Mutating a minibinder against ribosomal protein L14

The target is a putative ribosomal protein L14 from Parabasalia.

Target sequence: MPFKQFVEIGRVALINFGELVDKLAIIVDIVDDKRVLIDVLEFDAPRQTIPIQRLKLTDYVAKIQRNAAPEAAKAAAKDFIKQFYESAWGKQVIARKNKAQMNDFQRFKYAQLEAKRDALVAKELNNH

Starting binder sequence: SEEEEEEAEERRLLAQADEYYRLANEALREGDDGLFFYYYREMRRIFERLEFSEESLRALREFMRRRYRRGKEELRERLAAQQ

Computed backbone of the complex, before any changes:
Amino acid sequence: MPFKQFVEIGRVALINFGELVDKLAIIVDIVDDKRVLIDVLEFDAPRQTIPIQRLKLTDYVAKIQRNAAPEAAKAAAKDFIKQFYESAWGKQVIARKNKAQMNDFQRFKYAQLEAKRDALVAKELNNH
Amino acid sequence: SEEEEEEAEERRLLAQADEYYRLANEALREGDDGLFFYYYREMRRIFERLEFSEESLRALREFMRRRYRRGKEELRERLAAQQ
């Protein structure tokens, strides 16, 4: 059977929409079939509800009790934060954040670097 | 390794260009045209040192010329709003 990820207490998830997009969170309670209660792991934000649709579930599940104290929930997830950002998915998130934060000059500069590399490749092909 | 040192120097110079751009914008916001063009020249020297083509150097000049025009326009609007 393929591995399945369930909405459950202790599940680490990536927020996929809203003000806290691309922040990791931990599910601390299940409110109903549409919403969960989370603590945000990478940002000082109050414990809050979020629609399950706004979460992308990771494989990581921390052992916590329902409604564990925020400090306990964050401590239990600490190593999973590191593991997530070492994974292929975590590296893609970092790359996306960096690209989205580039200013106009950085976009110009990297376009010129790309053109330079393309010109070198074209030059080598023409010399053959 | 020598390759790692070259890549680190490239990253350092590219980061320096980013800082000069920030300072150029700060100068432009304060109406200091001379300092803006000083930072533009420093950015050009970085591109020359990294061996960018003449086409890229011309593109940089045009990019910074457009930034200059926009910055002067923004300054005029800000000063007019103080009236």
């Amino acid at each position: 059977m393929p591995f399945k990820q369930f909405v459950e207490i202790g599940r680490v998830a990536l927020i996929n929409f809203g003000e806290l997009v691309d922040k990791l969170a931990i599910i601390v309670d299940i409110v109903d079939d549409k919403r969960v209660l989370i603590d945000v792991l990478e940002f000082d934000a109050p414990r809050q509800t979020i629609p399950i649709q706004r979460l992308k579930l990771t494989d990581y599940v921390a052992k916590i009790q329902r409604n564990a104290a925020p400090e306990a929930a964050k401590a239990a997830a600490k190593d999973f934060i590191k593991q997530f950002y070492e994974s292929a998915w975590g590296k893609q998130v970092i790359a996306r954040k960096n690209k989205a934060q580039m200013n106009d000059f950085q976009r110009f500069k990297y376009a010129q670097l790309e053109a330079k590399r393309d010109a070198l490749v074209a030059k080598e092909l023409n010399n053959h | 390794s020598e390759e790692e040192e070259e890549e680190a120097e490239e990253r350092r110079l590219l980061a320096q260009a980013d800082e000069y751009y920030r300072l150029a914008n700060e100068a432009l916001r304060e109406g200091d045209d001379g300092l803006f063009f000083y930072y533009y020249r420093e950015m050009r020297r970085i591109f020359e040192r990294l061996e960018f083509s003449e086409e890229s150097l011309r593109a940089l000049r045009e990019f910074m010329r457009r930034r200059y025009r926009r910055g002067k326009e923004e300054l005029r609007e800000r000063l007019a709003a103080q009236q």

Every structure and binding effect described here is inferred by computation, and none has been measured.

Q: Say whether the binder mutations Y21→K and S56→R together raise binding.

A: They don't; predicted binding falls sharply. In the starting design, our first reference, Y21 on helix 1 hydrogen-bonds to target D104 and lies against target F105. S56 on helix 3 hydrogen-bonds to target Q112. The candidate cannot be placed reliably, so its contacts are unknown. Lysine might pair with an aspartate, but it is probably a poor substitute for a ring beside phenylalanine.

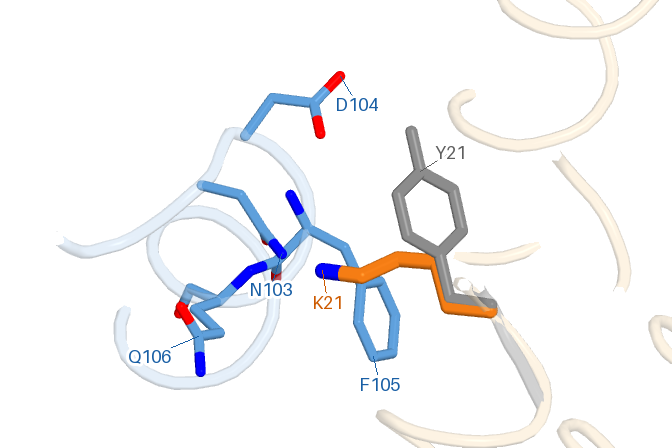
Y21→K is overlaid on the reference pose near target D104 and F105, with the old side chain gray, the new one orange and target residues blue. In every panel, a dashed line is a polar contact in that particular model; some don't hold up in repeat predictions, and the text doesn't count them.

Q: Should I expect Y21→K with S56→L to boost binding?

A: No, expect a steep decline. Position 56 now carries a nonpolar side chain that cannot hydrogen-bond to target Q112, and again no dependable complex emerges. The shared lysine is a suspect, but both candidates also replace a small serine with something bulky, so the causes cannot be separated.

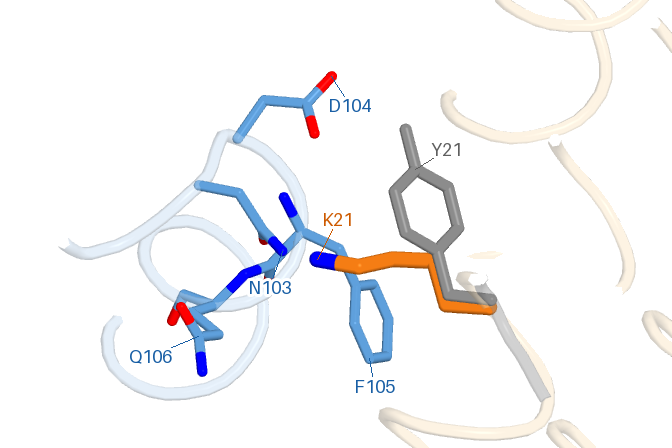
Y21→K is overlaid on the reference pose beside target N103, D104, F105 and Q106.

Q: Should I expect R29→W with A59→W to leave binding intact, or change it?

A: Expect a change for the better, and this candidate becomes the reference. On helix 3, A59 already meets target F108, and tryptophan offers that ring a much broader surface, a plausible source of the gain. Position 29 on helix 1 has no lasting contact with the target before or after, though its contribution cannot be excluded.

The binder also settles differently. Y21 now reaches target Q101 and M102 and hydrogen-bonds to the Q101 backbone. In exchange, binder L14 loses its backbone hydrogen bond to target K109, while A17 and D18 loosen from target F105 and Q106.

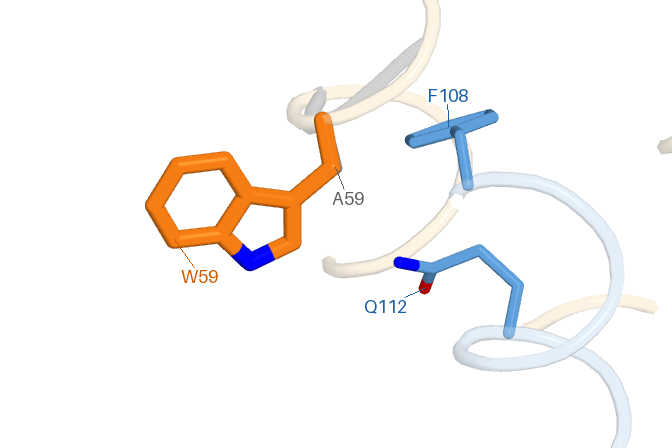
A59→W is shown with target F108 and Q112, the old binder overlaid on the new pose.

Q: Tag the Y21→L, F63→S candidate with one of: better, worse, tie.

A: Worse, by a wide predicted margin. L21 still touches target M102 and F105 but gives up the hydrogen bond to target Q101. F63 on helix 3 lies against target D104, F105 and F108, whereas serine keeps none of these contacts. Binder F47 and L60 also come away from target F108. Removing a ring from this aromatic cluster probably does harm, though the leucine may share the blame.

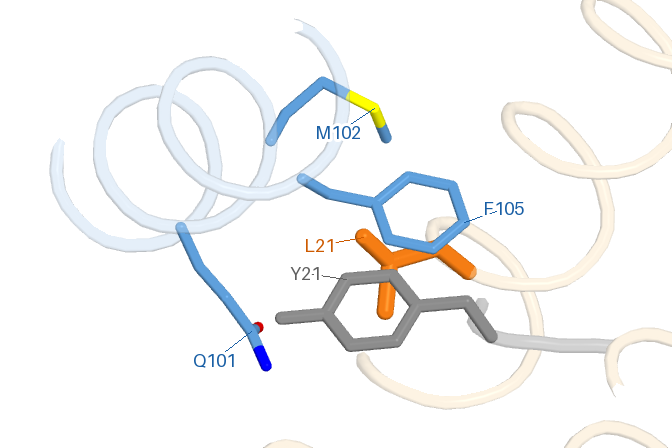
Y21→L is shown with target Q101, M102 and F105.

Q: Does L14→R with S56→A cost us anything in binding?

A: Yes, the predicted loss is large, and the binder finds no convincing position. In the reference, L14 on helix 1 rests against target K109 and L113. Arginine would bring a positive charge next to a lysine and a leucine, which probably suits neither. Alanine at 56 also removes the hydroxyl that bonds to target Q112.

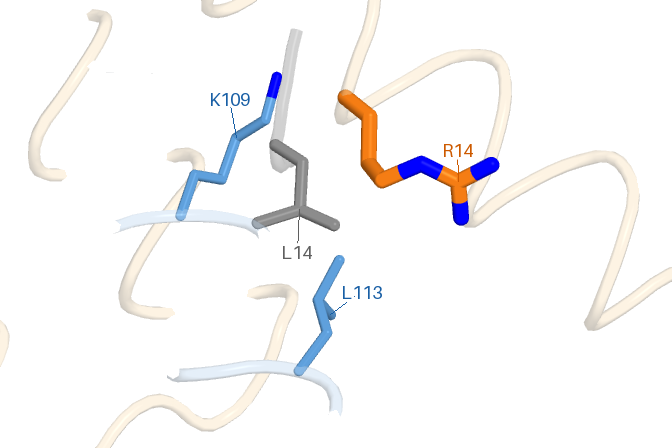
L14→R is shown with target K109 and L113.

Q: Sort W59→A with A80→E into one of three bins: stronger binder, weaker binder, or no change.

A: Weaker binder, by prediction. Alanine at 59 still touches target F108, but with far less surface. Position 80 on helix 3 holds no contact with either side chain. Binder L14, A17 and D18 recover their starting contacts, and Y21 leaves target Q101 and M102. Since W29 is still present, this hints that W59 drove the earlier rearrangement.

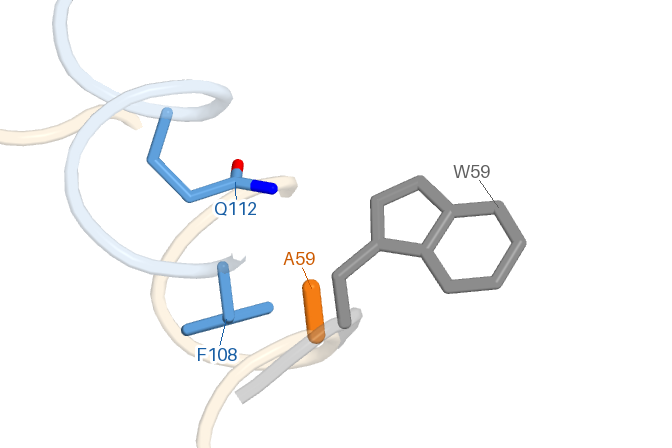
W59→A is shown with target F108 and Q112.

Q: Say whether W59→A with Q82→M raises binding.

A: It doesn't; computed binding is much lower. The binder moves, and helix 1 again returns to its earlier contacts as the ring facing target F108 is removed. Q82, near the end of helix 3, only grazes target K78, and methionine finds no lasting partner here. The contacts do not explain why this drop exceeds the previous one.

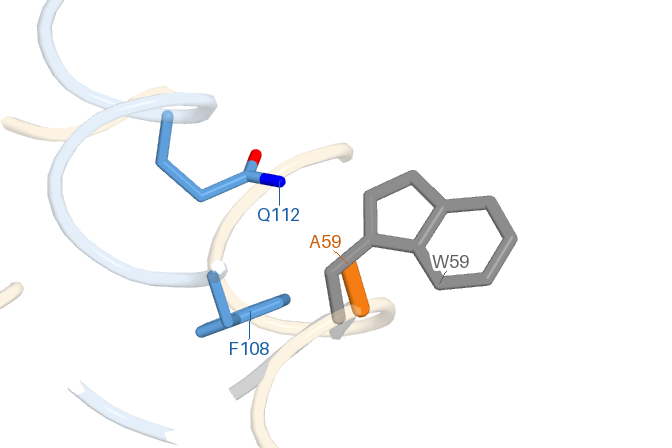
W59→A is drawn beside target F108 and Q112.

Q: Should I expect R22→M to boost binding?

A: No, expect essentially no change, so the reference stays. Arginine and methionine at this helix 1 position both just brush target M102. With so little contact, the charge seems to matter little in this pose.

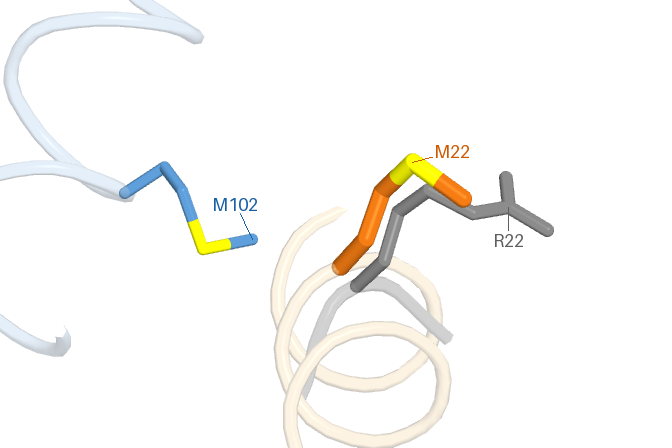
R22→M is shown with target M102.

Q: Should I expect R49→A with W59→A to leave binding intact, or change it?

A: Expect a change for the worse. Position 49 on helix 2 engages the target in neither form. A59 keeps a contact with target F108, but the binder repositions and Y21 again loses target Q101 and M102. W59→A has now scored below the reference alongside three different partners, which supports the value of the large ring, although it is never tested alone.

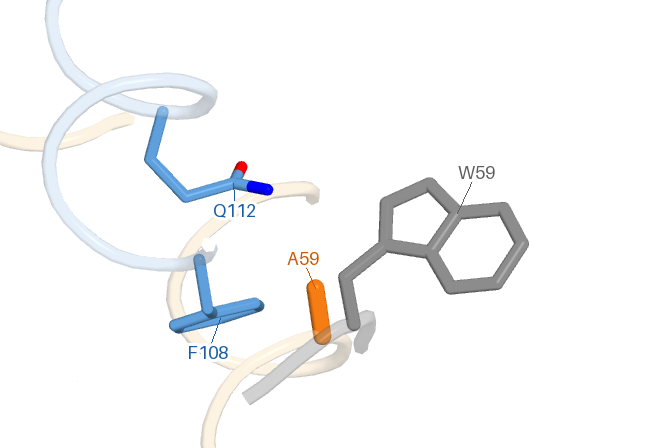
W59→A appears next to target F108 and Q112.

Q: Tag the Y21→I, L60→F candidate with one of: better, worse, tie.

A: Worse, as modelled. I21 keeps target M102 and F105 but cannot hydrogen-bond to target Q101. On helix 3, L60 touches target F108, and phenylalanine reaches F105 as well. Binder N25 gains target N98 and Q101, and W29 gains target Y85. However, F63 loses target F108, F52 loses target K116, and E74 loses its salt bridge to target K97. The added ring may crowd the cluster, so new contacts need not mean a better fit.

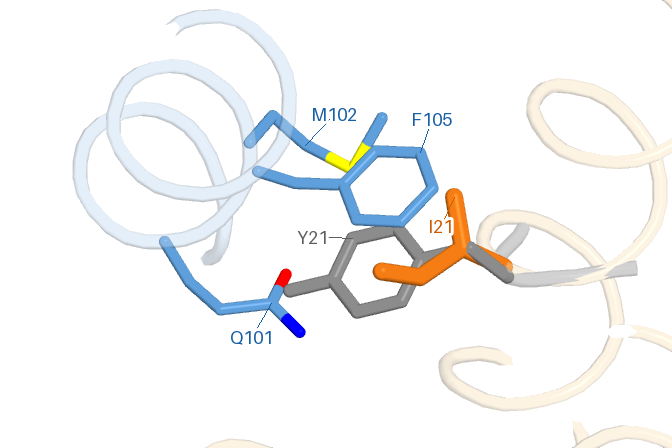
Y21→I is shown with target Q101, M102 and F105, the old binder overlaid on the new pose.

Q: Does combining E51→N, R67→S and E74→I cost us anything in binding?

A: Yes, some binding is predicted to be lost. Position 51, in the loop after helix 2, skims target K116 either way. On helix 3, shortening R67 to serine removes its contact with target Q101. I74 still touches target K97 but cannot form the glutamate's salt bridge. Y21 also loses its hydrogen bond to target Q101. These polar losses may outweigh the new contacts that the binder's tail makes with target E42, K78 and I81.

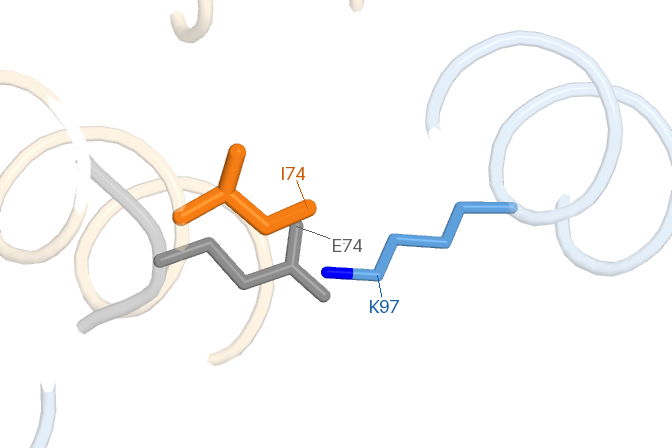
E74→I is shown with target K97, the old binder overlaid on the new pose.

Q: Sort Y21→M with R70→E into one of three bins: stronger binder, weaker binder, or no change.

A: The prediction is a weaker binder. M21 lies against target M102 and F105 without the tyrosine's hydrogen bond to target Q101. Position 70 on helix 3 has no regular partner with either charge. L14, A17 and D18 regain their starting contacts, while L60 and F63 slip off target F108. Either mutation could be responsible.

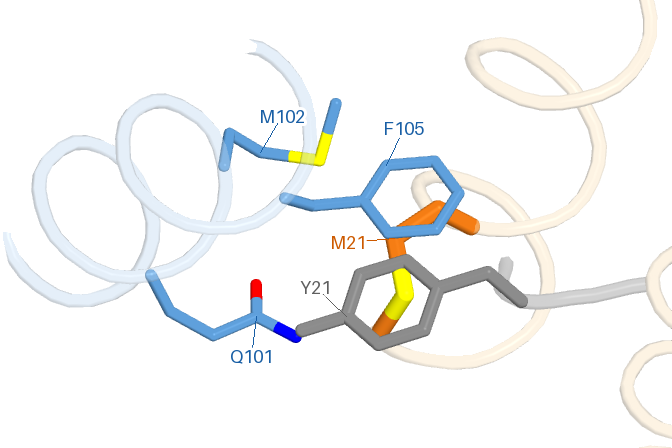
Y21→M is shown with target Q101, M102 and F105.

Q: Say whether A17→M, Y21→S and F47→V together raise binding.

A: They don't; predicted binding drops steeply, and the modelled complex is too uncertain to read. In the reference, A17 on helix 1 lightly touches target F105, Y21 covers that same residue, and F47 on helix 2 meets target F108. Shrinking both rings probably strips nonpolar cover from these phenylalanines, and methionine may not fit the alanine's space.

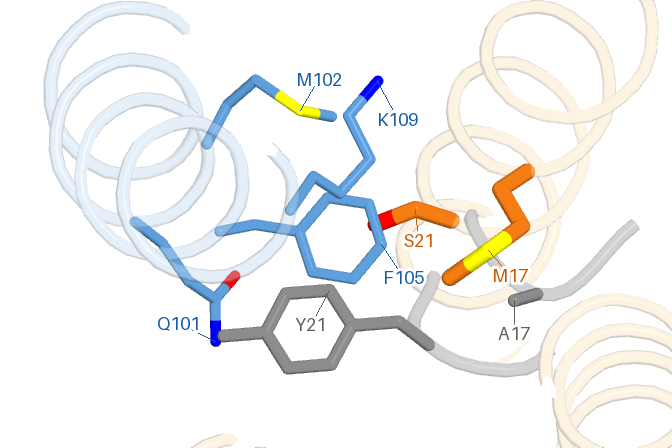
Y21→S and A17→M are shown with target Q101, M102, F105 and K109.

Q: Should I expect E7→A, Y21→M and Q82→M together to boost binding?

A: Yes, a boost is predicted, and all three carry into the new reference. Position 7 on helix 1 stays clear of the target. M21 again touches target M102 and F105 and forgoes the bond to Q101. The striking difference is at 82: where glutamine only grazed target K78, methionine nestles among target L41, E42, K74 and I81. A flexible nonpolar side chain suits the leucine, the isoleucine and the carbon stems of the charged residues.

As the binder repositions, E10 forms a salt bridge with target R117, and L14 and A17 regain target K109 and F105. L60 and F63 lose target F108, and F52 loses target K116. Both methionines have appeared separately in candidates that fared worse, so the gain seems to depend on the combination.

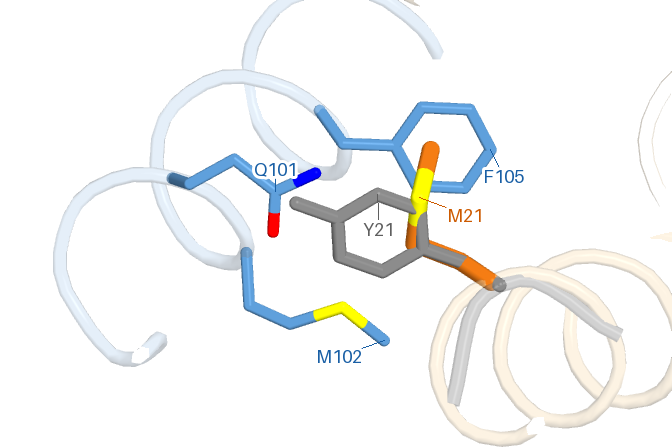
Y21→M is drawn with target Q101, M102 and F105, the old binder overlaid on the new pose.

Q: Should I expect F63→Y with A81→M to leave binding intact, or change it?

A: Expect a large change for the worse, with no trustworthy placement of the binder. In the reference, F63 sits against target Q101, D104 and F105. A81, near the end of helix 3, tucks against target loop residues E42 and F43, and its backbone hydrogen-bonds to target K74. Both sites may be too snug for an added hydroxyl or a longer side chain.

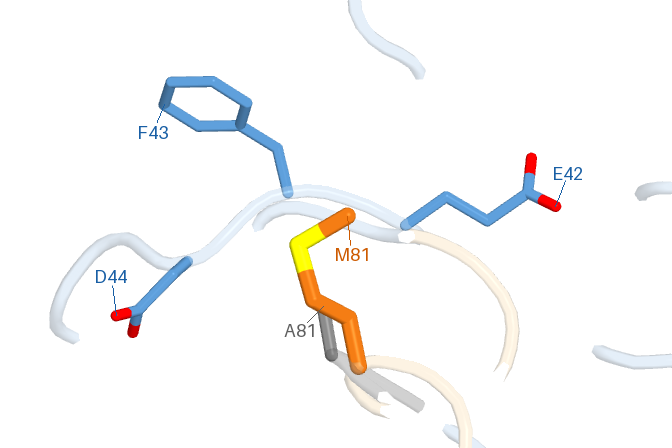
A81→M is overlaid on the reference pose beside target E42, F43 and D44.

Q: Tag the E30→A candidate with one of: better, worse, tie.

A: Better, by prediction, and it becomes the reference. E30 on helix 1 holds a negative charge close to target E86. Alanine makes no contact of its own, and binder D18 loses a contact with target M102. This mutation comes alone, so it earns the credit, most likely by relieving repulsion between the glutamates.

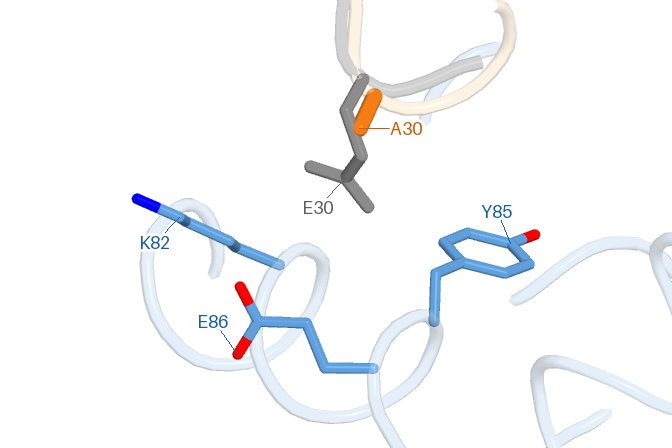
E30→A is shown with target K82, Y85 and E86.

Q: Does S53→V cost us anything in binding?

A: Yes, a great deal of predicted binding is lost. S53, in the loop before helix 3, only brushes target Q112, and valine loses even that. The binder moves, pulling E26 from target K91 and I94, and W29 from target K97. So faint a local contact does not explain the loss. Serine often caps the start of a helix, and a branched valine may disturb that geometry.

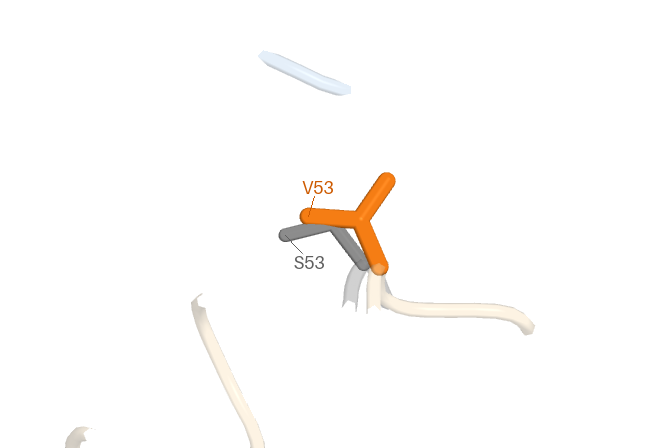
S53→V is shown with the old binder overlaid on the new pose and no target residue near enough to draw.

The best design overall is the E30→A candidate, which is predicted to bind far better than the start and has a confidently modelled interface. It carries E7→A, Y21→M, R29→W, E30→A, A59→W and Q82→M.

Final binder sequence: SEEEEEAAEERRLLAQADEYMRLANEALWAGDDGLFFYYYREMRRIFERLEFSEESLRWLREFMRRRYRRGKEELRERLAAMQ

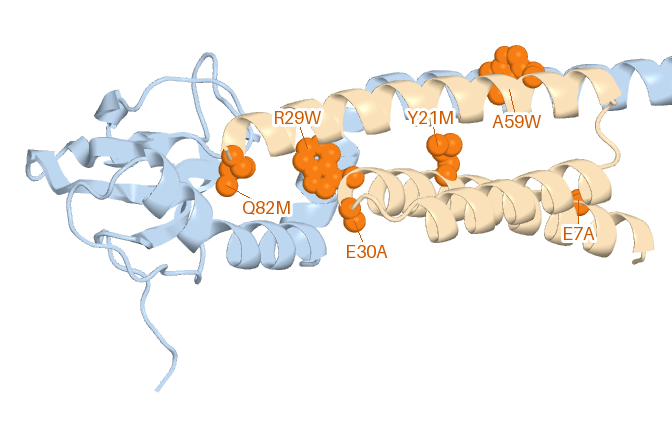
The final complex shows the target in pale blue, the binder in pale orange and the side chains that differ from the start as orange spheres.

The predictions favor a nonpolar core around target F105 and F108, with aromatic binder residues F47, W59 and F63 supported by A17, M21 and M43. Position 21 accepts tyrosine or, in the right combination, methionine. Nonpolar patches extend the interface: binder W29 ends up against target Y85, I94 and K97, while a small A81 and a longer M82 meet the target loop around E42 and nearby I81.

At the edges, the favored design keeps binder L14 against target K109 and complements the target's polar groups. Binder D18 pairs with target K109 and Q106, N25 with Q101, S56 with Q112, R67 with N98, and R78 with E42.

The predictions argue most directly against a negative charge at binder position 30, near target E86, and against valine in place of S53. On the weaker evidence of combined mutations, they also discourage shrinking the core rings, putting positive charges at 14 or 21, replacing S56, and adding bulk at 60, 63 or 81.